The starting design is a 117-residue nanobody set against a beta-ketoacyl synthase-like N-terminal domain-containing protein from Pseudomonas. Every structure and binding outcome described here is computed rather than measured.

Target sequence: MLNNSTSPGFGHFQSDNTNKAPTLNFKIQDNRCDPLVSVALKALEGALSNTGESERSLQTAIFSVTDTGCQHHAKRVIDALATMRPRQAFFARGSAIMLSTYSSMAIGSHGPCLSMSGRGTAIALVLNLAKHFLTKGDCHRIILLCADQIDGALKASAVYFSSANTGEIDNLIEYSLDTDNVGLYAESIIQSFFSRENLV

Starting nanobody: QVQLQESGGGLVQPGGSLRLSCAASGFTDSIKAMRWYRQAPGEEREFVAFILIRSGRTNYADSVKGRFTISRDNGKNTLYLQMNSLKPEDTAVYFCVAPIEGEASSWGQGTQVTVSS

The two are predicted to dock like this:
Amino acid sequence: MLNNSTSPGFGHFQSDNTNKAPTLNFKIQDNRCDPLVSVALKALEGALSNTGESERSLQTAIFSVTDTGCQHHAKRVIDALATMRPRQAFFARGSAIMLSTYSSMAIGSHGPCLSMSGRGTAIALVLNLAKHFLTKGDCHRIILLCADQIDGALKASAVYFSSANTGEIDNLIEYSLDTDNVGLYAESIIQSFFSRENLV
Amino acid sequence: QVQLQESGGGLVQPGGSLRLSCAASGFTDSIKAMRWYRQAPGEEREFVAFILIRSGRTNYADSVKGRFTISRDNGKNTLYLQMNSLKPEDTAVYFCVAPIEGEASSWGQGTQVTVSS
Repeated sequence: MLNNSTSPGFGHFQSDNTNKAPTLNFKIQDNRCDPLVSVALKALEGALSNTGESERSLQTAIFSVTDTGCQHHAKRVIDALATMRPRQAFFARGSAIMLSTYSSMAIGSHGPCLSMSGRGTAIALVLNLAKHFLTKGDCHRIILLCADQIDGALKASAVYFSSANTGEIDNLIEYSLDTDNVGLYAESIIQSFFSRENLV
Repeated sequence: QVQLQESGGGLVQPGGSLRLSCAASGFTDSIKAMRWYRQAPGEEREFVAFILIRSGRTNYADSVKGRFTISRDNGKNTLYLQMNSLKPEDTAVYFCVAPIEGEASSWGQGTQVTVSS
């Protein structure tokens, strides 16, 4: 490998209304996903538009980190239990894994999906796993999604890595574990690491 | 707001040295890390060097390890990139970048480095 230092693809999106989902270019059959998932998918569209590669990749791993979870559907589960009318679909859609699985469906990927919480530590763990998958060749591409509800807004950042980006993976691991950053929401850590000017 | 200004670029022969500077002004207390990137004509930007401000930990792209050194002054307002044993493939525009807590990263204007005989 002669060069591992190219910039990864990056996208960010936020919605100041926790009940409003953004308009997506992805064709998603189940349009009842959590609003946080929709915000994450919009960030993912941004990350893919900057890579110059097809957004469909059969061997793409999708790892997500959320510390707040899919609160809209989590509340619906609680309300359904309070009225003795539980709905399995509400429970599934409130699961944090939906960040990764909806993204996998959106790009047609067959790679592994993982969702985790733990702020900067979780980011470092999933990035180390991402390096492992890229190095062994099990996946050619990794997507990191960080999505949280922060100060009344839904926010998400998406990063698209390949084997050409392992130097930046190392930098982001170090950044995420730094004492000034490790305690921030995962989305805030990722957003602060990448420049918005790159999305013009 | 943080403003970054690179300087120190120029034309140098292979094997030569240059020292780039990145001066930070504005709300510099929010700067937690800094990076140097470079971009050659028709190529994607690539990471060159990284430093965490508080701890001083550094990291380098494989292509520059042992030749380039990132550092900062005691006042923490100026970042340096010492480039030794320069090669034609180091020819690029060099940018400094600062991730800022709670905001998107700031980028400088860039400084041109040309390595040719």

Numbering runs sequentially along each chain and follows no antibody scheme. The nanobody's CDR1 and CDR2 meet the largely helical target stretch from Glu168 to Asp180, where binder Arg35, Arg57 and Arg54 form salt bridges with Glu168, Glu174 and Asp180, respectively. CDR3 rests against target Tyr175 and the segment from Ser192 to Arg196, while the framework around binder Phe47 holds the target's N-terminal loop. Each mutant is made from, and compared with, the working design, meaning the best so far and initially this starting sequence.

## Glu103Trp

Glu103Trp, in CDR3, is predicted to diminish binding sharply. The glutamate only grazes target Gln191 and Ser192, so lost contacts hardly explain the result. The mutant cannot be placed reliably on the target, leaving open whether the bulky indole or the missing charge is responsible.

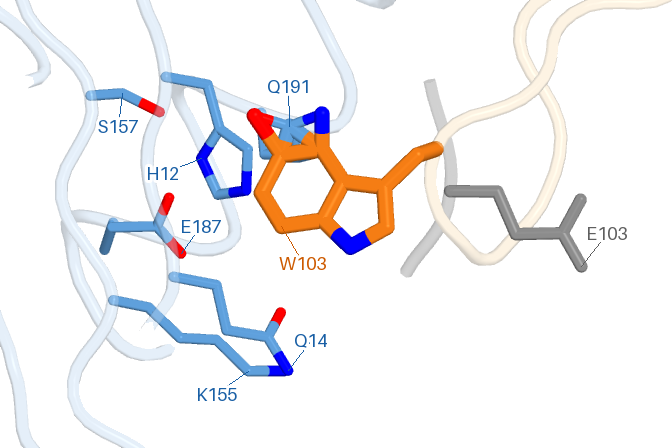
Glu103Trp near target Glu187 and Gln191, with the old side chain in gray, the new one in orange and target residues in blue. These views use one predicted model apiece and draw its polar contacts as dashes; only those that persist from model to model count as bonds in the text.

## Pro99Phe + Ala104Ser

The CDR3 mutant Pro99Phe + Ala104Ser is expected to be a much weaker binder. Binder Pro99 lies against target Tyr175 and Phe193, and Ala104 against target Arg196; their replacements have no dependable modelled contacts. Phenylalanine may crowd the target's aromatic rings, but its effect cannot be separated from that of the more polar serine.

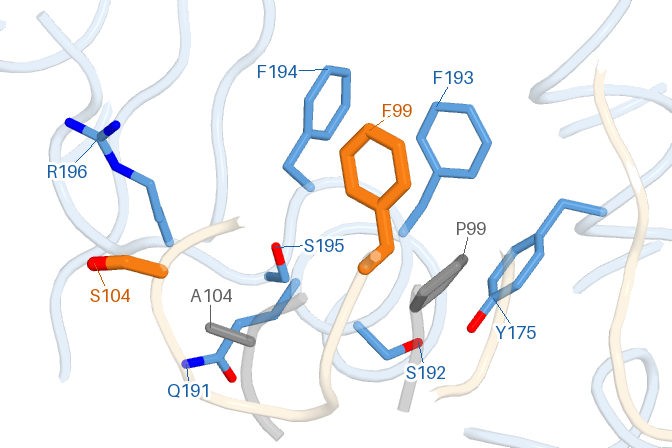
Pro99Phe + Ala104Ser with target Tyr175, Phe193 and Arg196.

## Arg54Lys + Asn59Thr

In CDR2, Arg54Lys + Asn59Thr is predicted to be very harmful. Binder Arg54 pairs with target Asp180, and Asn59 hydrogen-bonds to target Asn171. Lysine keeps the charge and threonine stays polar, but either may lack the reach or geometry of the original. The mutant's placement is too uncertain to tell.

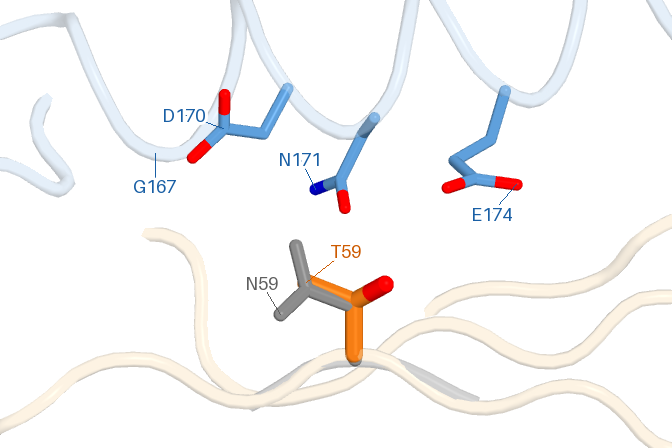
Asn59Thr near target Asp170 and Asn171, with the mutant overlaid on the working design's pose.

## Arg54Ile

A large loss of binding is predicted for Arg54Ile alone. Isoleucine cannot form the salt bridge to target Asp180, and no convincing bound arrangement emerges. This suggests that a branched hydrocarbon is a poor substitute for arginine beside this acidic part of the target.

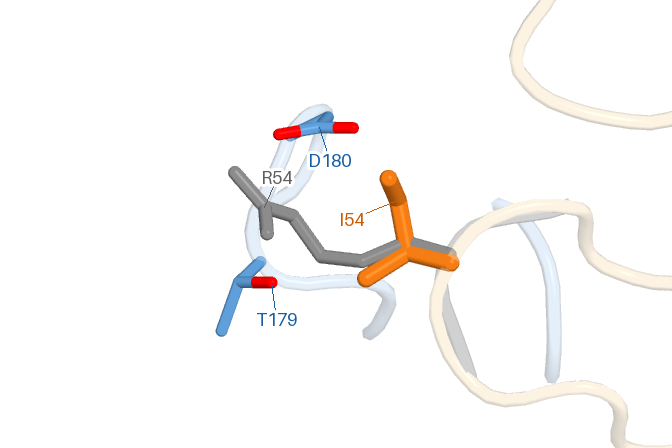
Arg54Ile beside target Thr179 and Asp180, overlaid on the working design's pose.

## Arg35Ile

The CDR1 mutant Arg35Ile is expected to be a weaker binder. Besides pairing with target Glu168, the arginine hydrogen-bonds to the backbone of target Phe193 and rests against that residue. The mutant's contacts are unresolved, but isoleucine offers neither a charge nor a side-chain hydrogen-bond donor, which probably accounts for the decline.

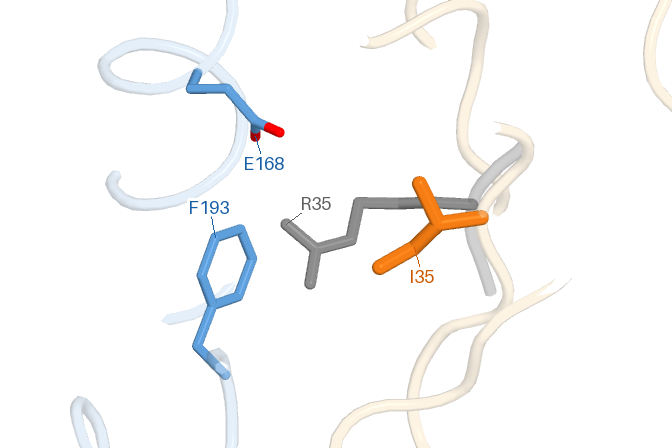
Arg35Ile with target Glu168 and Phe193, superimposed on the working design's pose.

## Gly102Leu + Ala104Arg

Together, Gly102Leu + Ala104Arg are predicted to diminish binding greatly. In CDR3, Gly102 just brushes target Ser192, while Ala104 meets target Arg196. Leucine could restrict a turn that needs glycine's flexibility, or the new arginine could be repelled by Arg196. Without a trustworthy model of the complex, both remain conjectures.

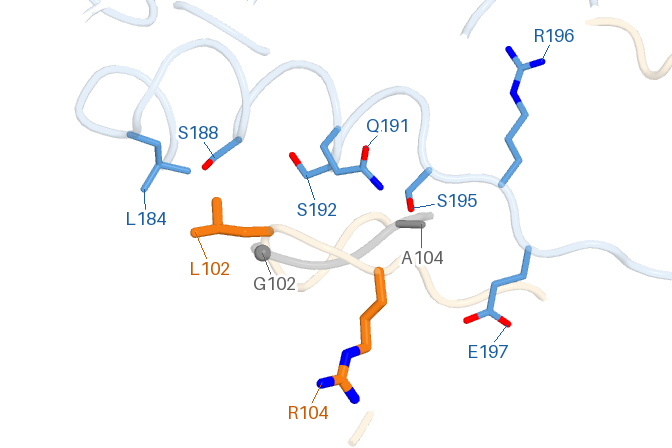
Gly102Leu + Ala104Arg near target Gln191, Ser192 and Arg196.

## Glu101Tyr

Glu101Tyr is predicted to be harmful. This CDR3 glutamate makes only marginal contact with target Leu184 and Ser192, and the tyrosine's position is uncertain. The contacts offer no clear explanation, although a large ring may be difficult to accommodate in the loop.

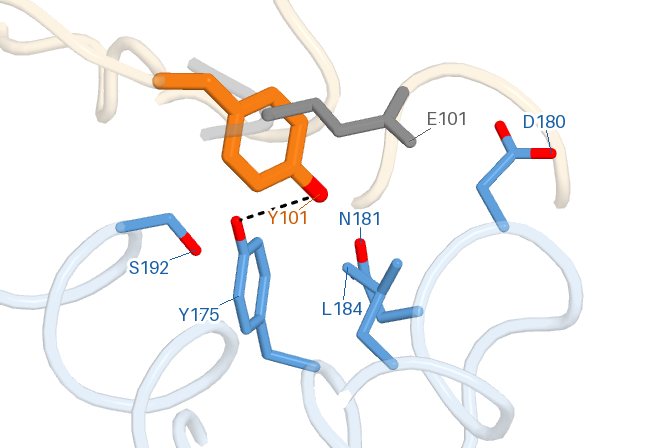
Glu101Tyr with target Tyr175, Leu184 and Ser192.

## Lys32Asn + Leu52His

A far weaker binder is expected from Lys32Asn + Leu52His. Lys32 in CDR1 lies against target Asp180, and Leu52 in CDR2 covers target Glu174, Tyr175 and Asp178. The mutant has no well-defined placement. Removing a positive charge near acidic residues could be costly, as could exchanging leucine for a polar ring.

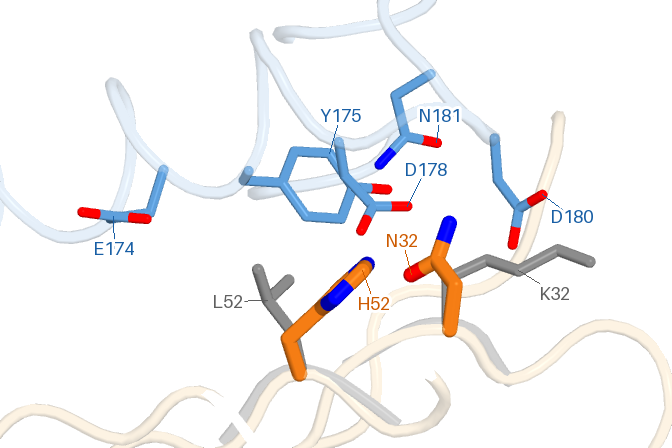
Lys32Asn + Leu52His near target Glu174, Tyr175, Asp178 and Asp180, overlaid on the working design's pose.

## Phe50Leu + Ser105Gly

Phe50Leu + Ser105Gly is predicted to be strongly harmful. Phe50 in CDR2 contacts target Asn171 and Phe193, while Ser105 in CDR3 hydrogen-bonds to the target backbone from Ser192 to Phe194 and touches Ser195. Leucine offers less packing surface, and glycine removes the hydroxyl and loosens the chain. Either could explain why no credible complex is obtained.

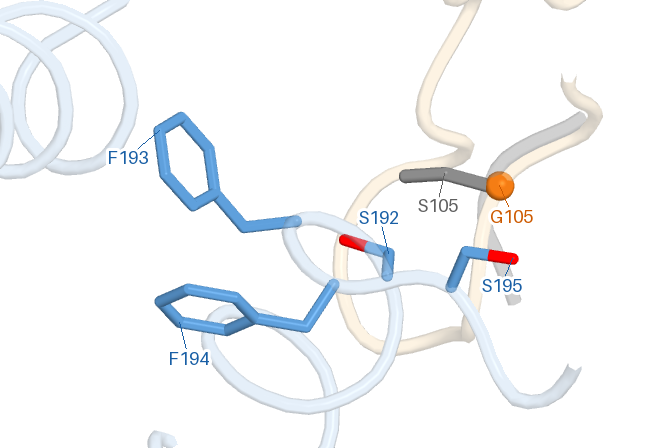
Ser105Gly along target Ser192 to Ser195, superimposed on the working design's pose.

## Leu52Phe

Predicted binding falls steeply with Leu52Phe. The leucine fits against the target helix at Glu174, Tyr175 and Asp178, whereas the phenylalanine mutant cannot be positioned with any certainty. Since both side chains are hydrophobic, size and shape appear to matter here. The starting sequence remains the working design.

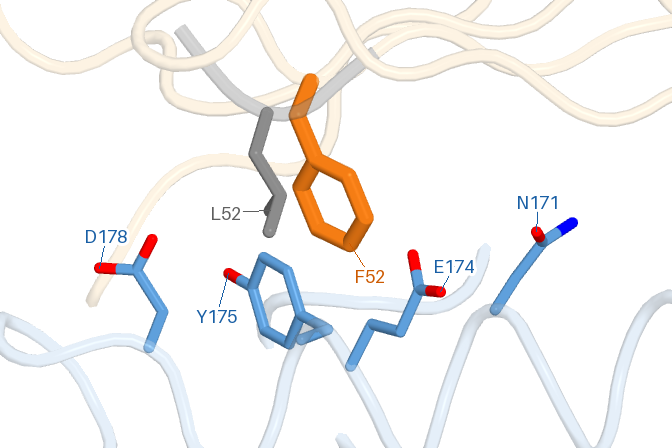
Leu52Phe with target Asn171, Glu174, Tyr175 and Asp178.

## Pro99Ala

Pro99Ala is predicted to boost binding, and the mutant becomes the working design. Where proline touches target Tyr175 and Phe193, alanine keeps only Tyr175 in this model. Elsewhere, binder Tyr37 gains packing against target Glu168, while hydrogen bonds from binder Asp62 to target Asn4 and from binder Trp107 to target Ser195 disappear.

These contacts do not readily explain an improvement. One possibility is that removing the proline ring lets the base of CDR3 relax, while a methyl group still suits the space beside the target's aromatic residues.

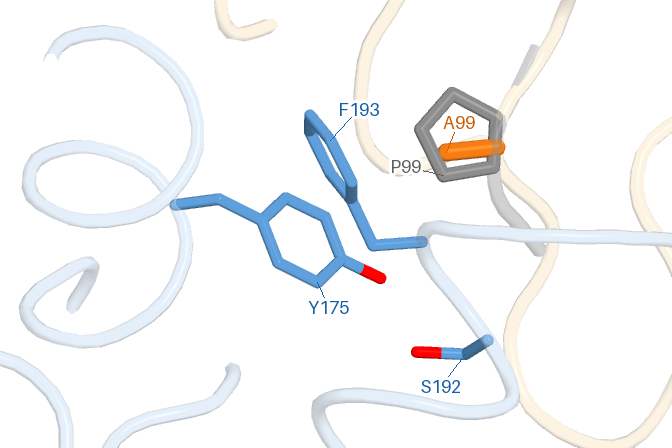
Pro99Ala beside target Tyr175, Ser192 and Phe193.

## Ser105Pro

Adding Ser105Pro is expected to give a stronger binder, and it is carried forward with Pro99Ala. The serine hydrogen-bonds to the backbone of target Ser192 and Phe193 and, through its own backbone, to target Ser195. Proline gives up these bonds and instead nestles along the whole stretch from Ser192 to Ser195. Binder Trp107 recovers its hydrogen bond to Ser195, and binder Phe50 regains the contact with Phe193 seen at the start.

The serine's hydrogen bonds thus seem replaceable. Proline plausibly compensates by supplying nonpolar surface and holding this end of CDR3 in a suitable shape.

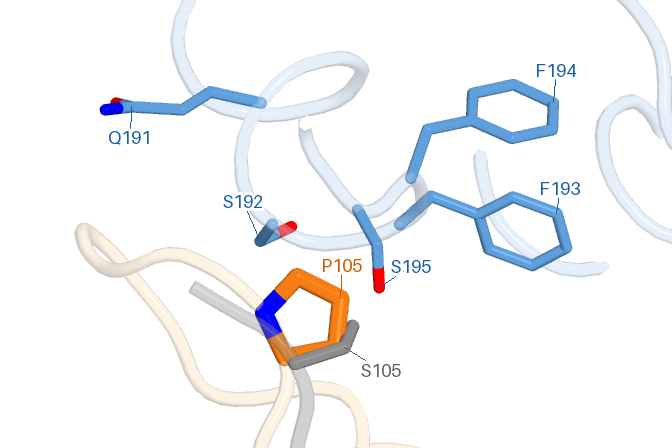
Ser105Pro along target Gln191 to Ser195.

## Arg57Lys + Glu101Pro

The pair Arg57Lys + Glu101Pro is predicted to be helpful, and both mutations join the working design. In CDR2, lysine preserves the salt bridge to target Glu174 and also lies closely against that residue. In CDR3, a glutamate that only skims target Leu184 gives way to a proline resting on target Thr179. Closer packing, a stiffer loop and less negative charge near an acidic surface may all contribute, but neither mutation is tested alone.

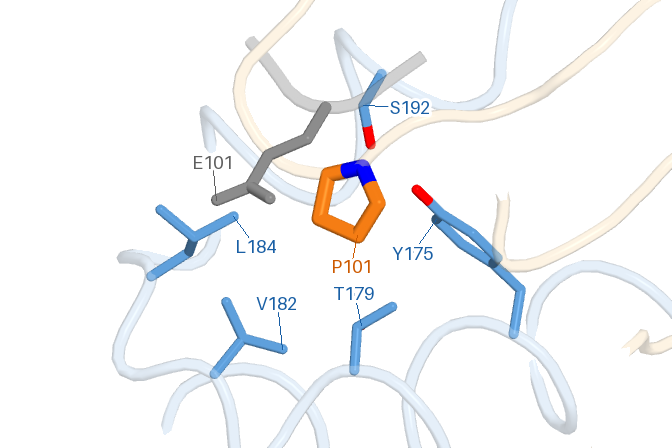
Glu101Pro near target Tyr175, Thr179 and Leu184.

## Ala33Ile + Lys57Gln

Ala33Ile + Lys57Gln is predicted to diminish binding severely, so neither mutation is kept. Ala33 in CDR1 sits against target Tyr175, where isoleucine may be too large. Neutral glutamine, meanwhile, cannot reproduce the salt bridge from binder Lys57 to target Glu174. The mutant yields no reliable complex, and either change could be responsible.

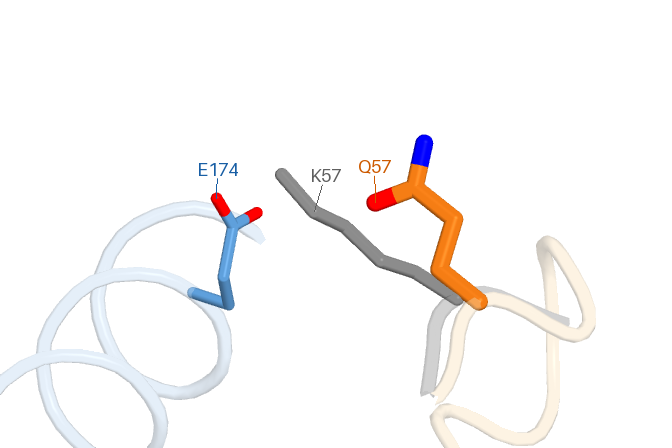
Lys57Gln beside target Glu174, overlaid on the working design's pose.

## Ala104Gln

Ala104Gln is predicted to be harmless but of no clear benefit, and the working design retains alanine. Both side chains make only glancing contact with target Gln191, suggesting that this CDR3 position now lies at the rim of the interface. Binder Glu46 gains a hydrogen bond to target Ser5 and binder Phe47 gains contact with target Gly167, while binder Trp107 loses its packing against target Ser195.

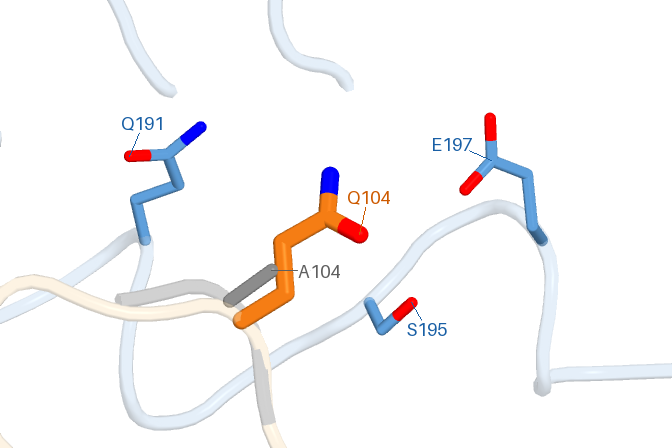
Ala104Gln with target Gln191, Ser195 and Glu197.

## The resulting design

The best design overall carries Arg57Lys + Pro99Ala + Glu101Pro + Ser105Pro. It is expected to be a much stronger binder than the starting nanobody, and its interface is modelled with confidence.

Final sequence: QVQLQESGGGLVQPGGSLRLSCAASGFTDSIKAMRWYRQAPGEEREFVAFILIRSGKTNYADSVKGRFTISRDNGKNTLYLQMNSLKPEDTAVYFCVAAIPGEAPSWGQGTQVTVSS

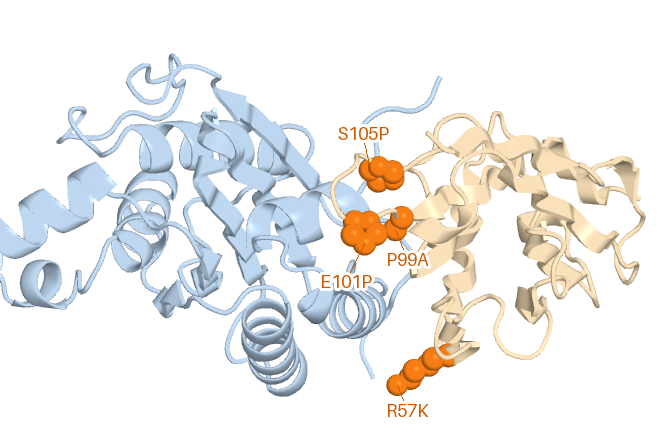
The whole final complex, with the target in pale blue, the binder in pale orange and side chains that differ from the start as orange spheres.

The predictions favor a binder that meets the target's acidic helix with positive charge, supplied by Arg35 opposite target Glu168 and Lys57 opposite target Glu174. Binder Tyr37 and Asn59 add hydrogen bonds to target Glu168 and Asn171. Binder Arg54 also seems worth keeping, although its salt bridge is absent from the final model.

Around target Tyr175 and Phe193, the favored arrangement combines small side chains at binder positions 33 and 99 with aromatic Phe50, while Leu52 covers the neighboring helix surface. In CDR3, proline suits position 105 against target Ser192 to Ser195 and, in combination with Lys57, position 101, whereas alanine is preferred at 99. The framework completes the interface by holding the target's N-terminal loop and placing Trp107 against target Ser195 and Leu199.

The predictions argue against large aromatic residues at binder positions 52, 101 and 103, and against exchanging Arg35 or Arg54 for a hydrophobic residue such as isoleucine. Added bulk at 33, 99 or 102, glycine at 105 and loss of charge at 32 or 57 also appear unfavorable, though that evidence comes only from paired mutations.